Nanobody recognition of a Y4mF family transcriptional regulator

A phenylalanine on a helix was the lone aromatic residue at this site on a Y4mF family transcriptional regulator from Alteromonadales. Around it lay leucines, glutamines and a glutamate, spread over helices and their adjoining loops. The binder was a nanobody, numbered here sequentially along its chain, as is the target. All structures were predictions, and every outcome was read from their computed interface scores, with nothing measured.

Target sequence: MLLEAKDTKTIGRIAKIVRQQQELDQTTAGAFAGCGINFVSQFENGKPTVQLEKALNVLNALGIRVYLDIPDSVSSNKLTELTGQSNHE

Starting nanobody: EVQLVESGGGLVQAGESLRLSCAASGSISGALFVGWYRQPPGKQREGVAAINRRGQTVYAESVKGRFAISKANAKNTVYLQMNSLRPEDTAVYYCKVVQNGRAYWGQGTQVTVSS

At the outset, the binder's F33, A50, N52 and V58 gathered around target F32, while binder L32 rested on target L62 and G63. The binder's K96, V98 and W105 met target Q22 and E23. Each variant was made from the best design so far, called the reference, and compared with it.

1. Q99L, in CDR3, scored level with the reference and was not kept. Neither glutamine nor leucine made lasting contact with the target, so the added hydrophobic surface apparently had no partner. Binder K96 gained some packing against target E23, to no evident benefit.

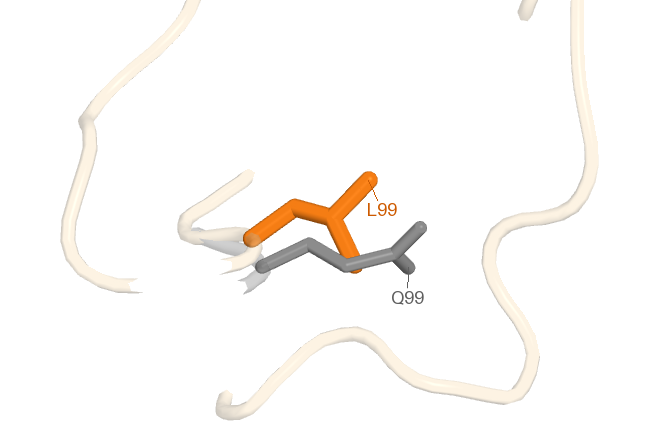
Q99L, with the old side chain in gray and the new in orange; target residues, blue in the close-ups, are too distant to appear here. Here and below, any dashes link polar atoms that lie close in one sampled model; a bond that most other predictions lack is treated as absent in the text.

2. A103P, in CDR3, scored above the reference and replaced it. Alanine had only grazed target E23, whereas the proline ring lay against both Q22 and E23. Polar side chains have methylene groups that a nonpolar ring can cover, which may explain the gain. Proline may also have steadied the loop by restricting its backbone.

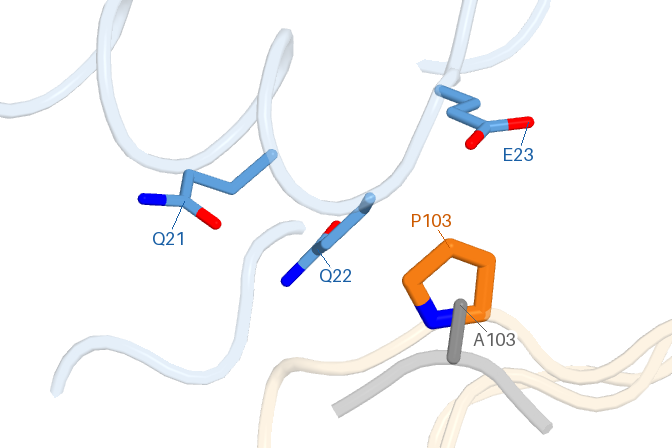
A103P beside target Q21, Q22 and E23.

3. R53F, in CDR2, left the score essentially unchanged and was set aside. Arginine had no consistent partner on the target, and phenylalanine merely brushed target N60. Such a glancing contact probably buried too little of the ring to matter.

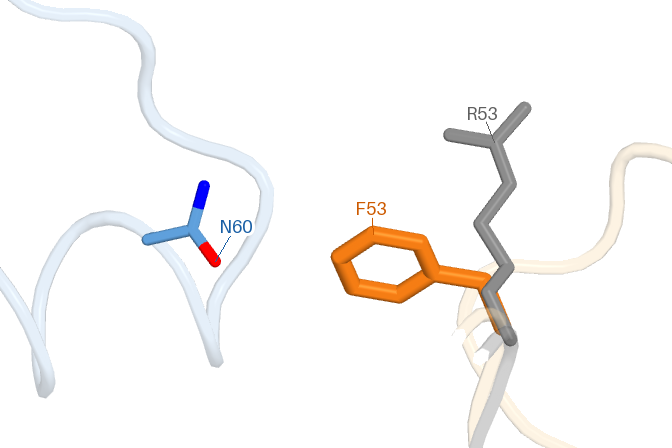
R53F beside target N60.

4. V58W, in CDR2, scored below the reference. Valine had fitted against target A31 and F32. Tryptophan kept A31 and reached T27 but gave up F32, suggesting that the large indole could not settle where the compact valine had sat.

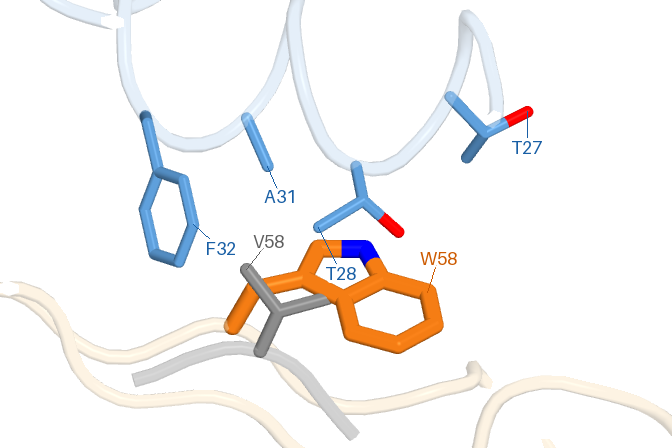
V58W with target T27, T28, A31 and F32.

5. With L32M, in CDR1, the score fell below that of the reference. The binder's leucine had covered target L62 and G63, while methionine left both and lay against Q22. The two side chains are similarly hydrophobic, so the likely cause was shape, a flexible, unbranched chain failing to hold the same patch.

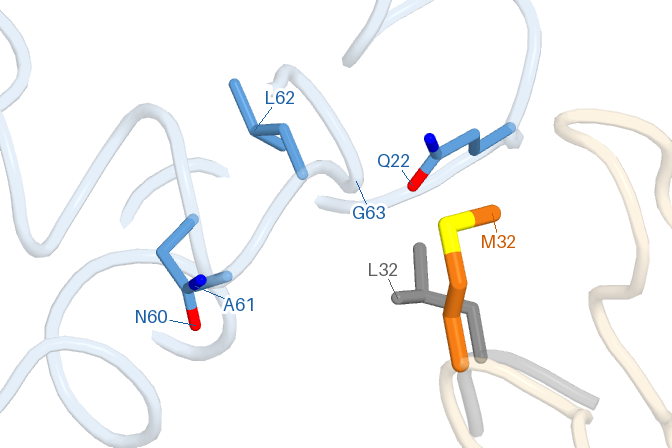
L32M with target Q22, L62 and G63.

6. G30D, in CDR1, scored about the same as the reference, which stayed in place. Neither glycine nor aspartate engaged the target steadily, and the new negative charge seemed to lie outside the interface.

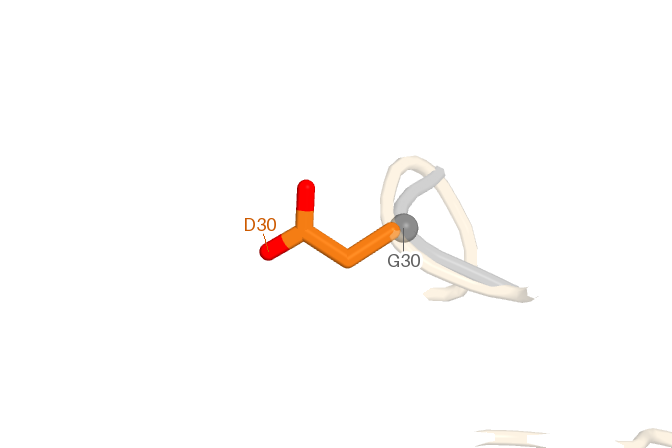
G30D, with no target residue near enough to be drawn.

7. L32Y, in CDR1, came in below the reference. Tyrosine preserved the leucine's packing on target L62 and G63 and added a hydrogen bond to the backbone of N60. However, binder R53 now stood close to target R65, and repulsion between these positive charges may have outweighed the new bond. Taken with methionine, the result suggested that leucine's size and branching suited this position.

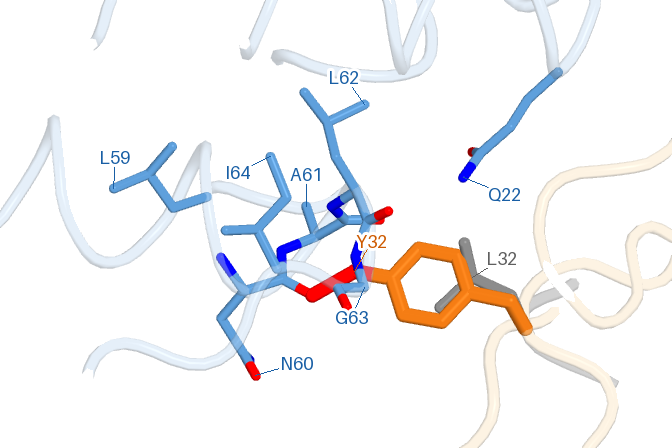
L32Y with target N60, L62 and G63.

8. G101Y, in CDR3, scored below the reference. Glycine had lightly touched target Q21 and Q22. Tyrosine packed against target V18, Q22 and G63, and formed hydrogen bonds to the G63 backbone and, through its own backbone, to Q21. These richer contacts did not explain the decline. One possibility is that the loop depended on a conformation that glycine adopts more easily.

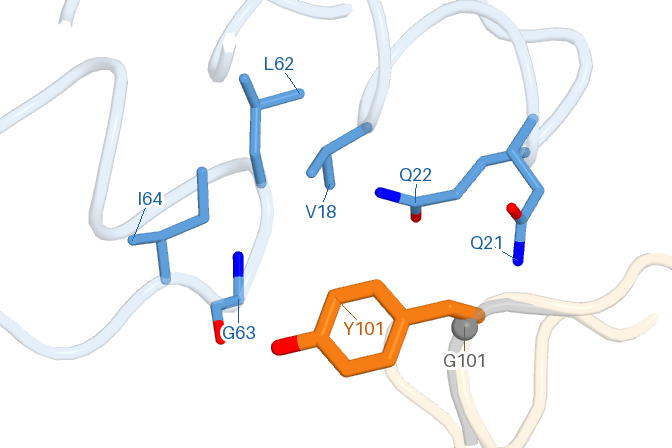
G101Y with target V18, Q21, Q22 and G63.

9. F33H, in CDR1, scored above the reference and was carried forward alongside A103P. Histidine retained the phenylalanine's packing on target L24 and F32 and added a hydrogen bond to Q22. An imidazole offers both a flat face and polar nitrogens, which plausibly suited this boundary between nonpolar and polar surface. Elsewhere, binder V58 gained contact with target T28, and the backbone of binder G101 formed a hydrogen bond to target Q21.

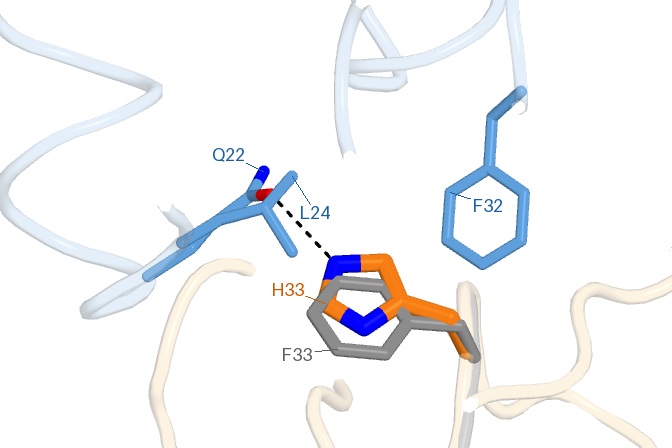
F33H with target Q22, L24 and F32.

10. V58W, now in the design carrying H33, scored below the reference. Valine had contacted target T28, A31 and F32, whereas tryptophan lay on T27, T28 and A31. The loss of F32 in both backgrounds supported the inference that a compact residue fitted better here.

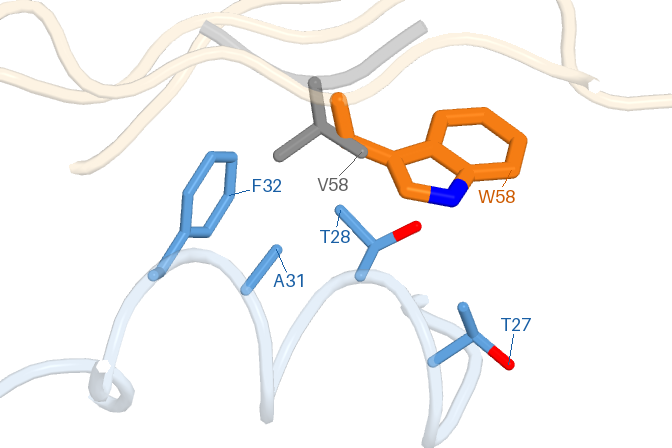
V58W with target T27, T28, A31 and F32.

11. K96I, at the base of CDR3, dropped far below the reference. Lysine had donated hydrogen bonds to the backbone of target Q22 and E23, while isoleucine made only faint contact with Q22. The bond from binder G101 to target Q21 vanished too. Backbone carbonyls need donors, and a shorter hydrocarbon side chain cannot supply one, so the lysine probably served as a polar anchor.

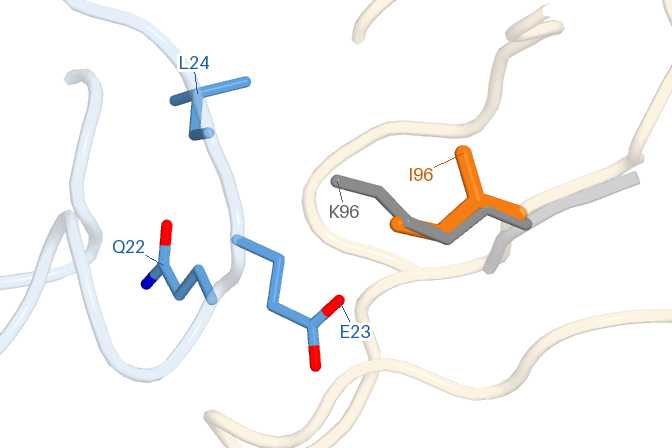
K96I with target Q22, E23 and L24.

12. R53F, made in the current reference, scored neither above nor below it and was not adopted. As before, an arginine without a steady partner gave way to a ring that just skimmed target N60, consistent with a position at the rim of the site.

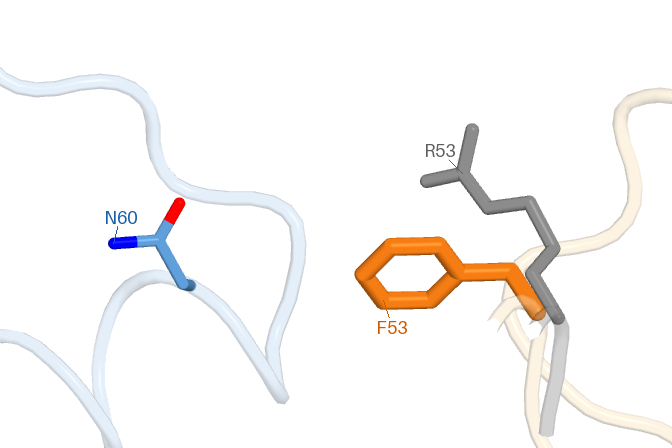
R53F beside target N60.

13. H33S, in CDR1, scored far below the reference. Serine still touched target F32 but lost the histidine's packing on L24 and its hydrogen bond to Q22. The nanobody shifted on the target, and binder L32 came away from target L62. Serine was presumably too short to span the space that the ring had filled.

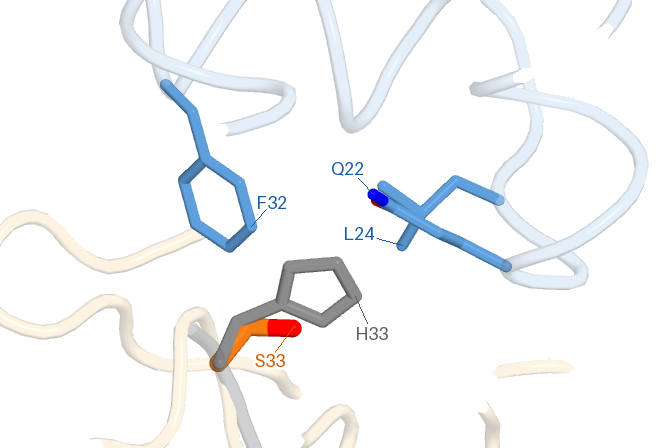
H33S with target Q22, L24 and F32.

14. For H33D, the score was far below that of the reference. No reliable binding arrangement was predicted, so there were no new contacts to compare with those of histidine. Placing a small, charged carboxylate against target L24 and F32 would be expected to be costly, though that remained an inference from chemistry.

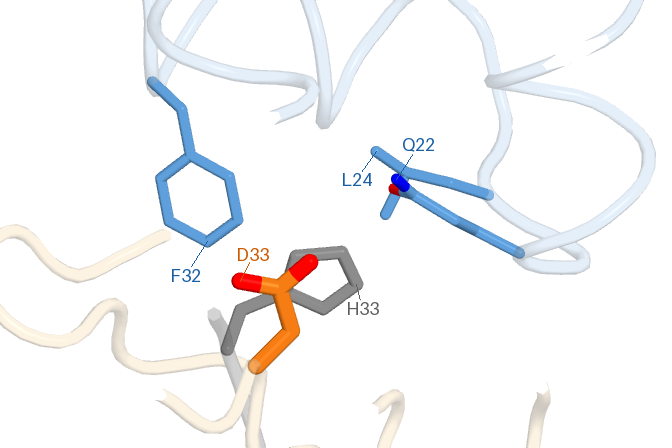
H33D, laid onto the earlier design's pose, with target Q22, L24 and F32.

15. H33N scored below the reference. Asparagine kept contact with target F32 but neither packed on L24 nor bonded to Q22, and binder V58 lost target T28. An amide can mimic some of histidine's hydrogen bonding, yet polarity alone did not seem to suffice. Of the residues tried here, only the two with rings reached L24.

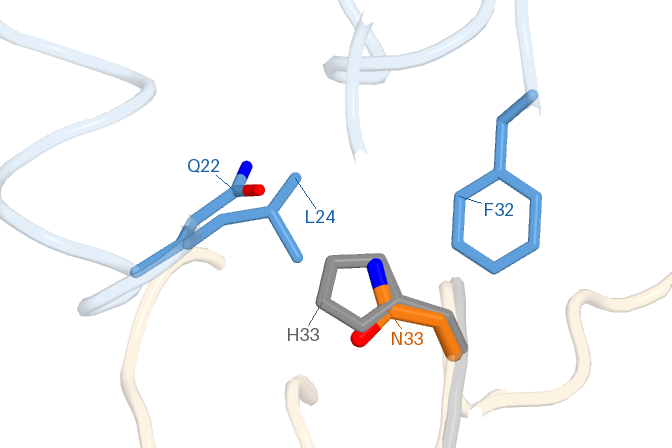
H33N with target Q22, L24 and F32.

16. Q56V, in CDR2, scored above the reference and took its place. Glutamine had made only marginal contact with target F32, whereas valine packed against it. A small, branched hydrocarbon probably complemented the aromatic ring better than a flexible amide, extending the nonpolar rim around it.

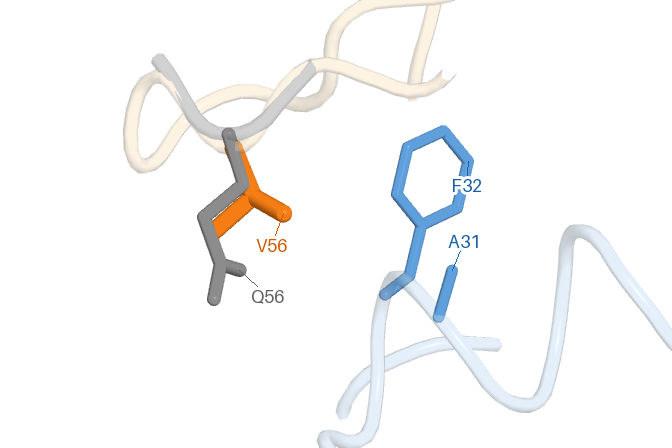
Q56V with target A31 and F32.

The best design overall carried F33H+Q56V+A103P and scored far above the starting nanobody, with moderate confidence in its predicted interface. In that model, binder R54 also formed a hydrogen bond to the backbone of target F32.

Final nanobody: EVQLVESGGGLVQAGESLRLSCAASGSISGALHVGWYRQPPGKQREGVAAINRRGVTVYAESVKGRFAISKANAKNTVYLQMNSLRPEDTAVYYCKVVQNGRPYWGQGTQVTVSS

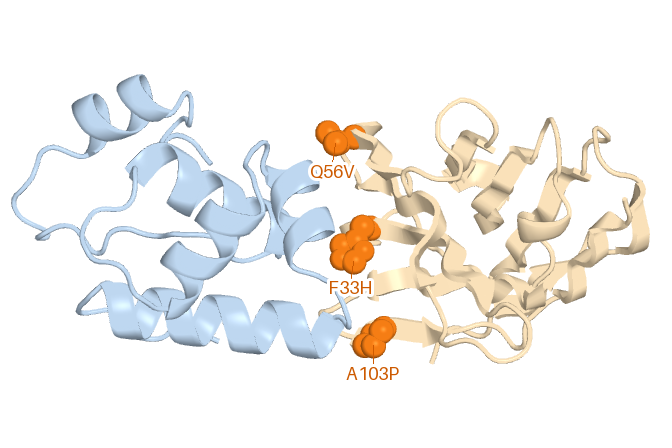
The final complex, with the target in pale blue, the binder in pale orange and the side chains that differ from the start as orange spheres.

For this target, the predictions favored a close-fitting surround for target F32, with valines at binder positions 56 and 58 beside the untested A50 and N52. At binder position 33 they favored a ring able to cover target L24 and F32, best of all histidine, which also bonded to Q22. Along target Q22 and E23, they favored a long hydrogen-bond donor, lysine, at binder position 96 and a compact proline at 103, with V98 and W105 present throughout. Leucine was preferred at binder position 32, over target L62 and G63.

The modelled penalties came from small polar or acidic residues at binder position 33, isoleucine at 96, bulky aromatics at 58 and 101, and methionine or tyrosine at 32. The edits tried at peripheral positions 30, 53 and 99 made little difference. Added contacts did not by themselves improve predicted binding, and the favored edits were modest side chains that filled out the interface while preserving its existing anchors.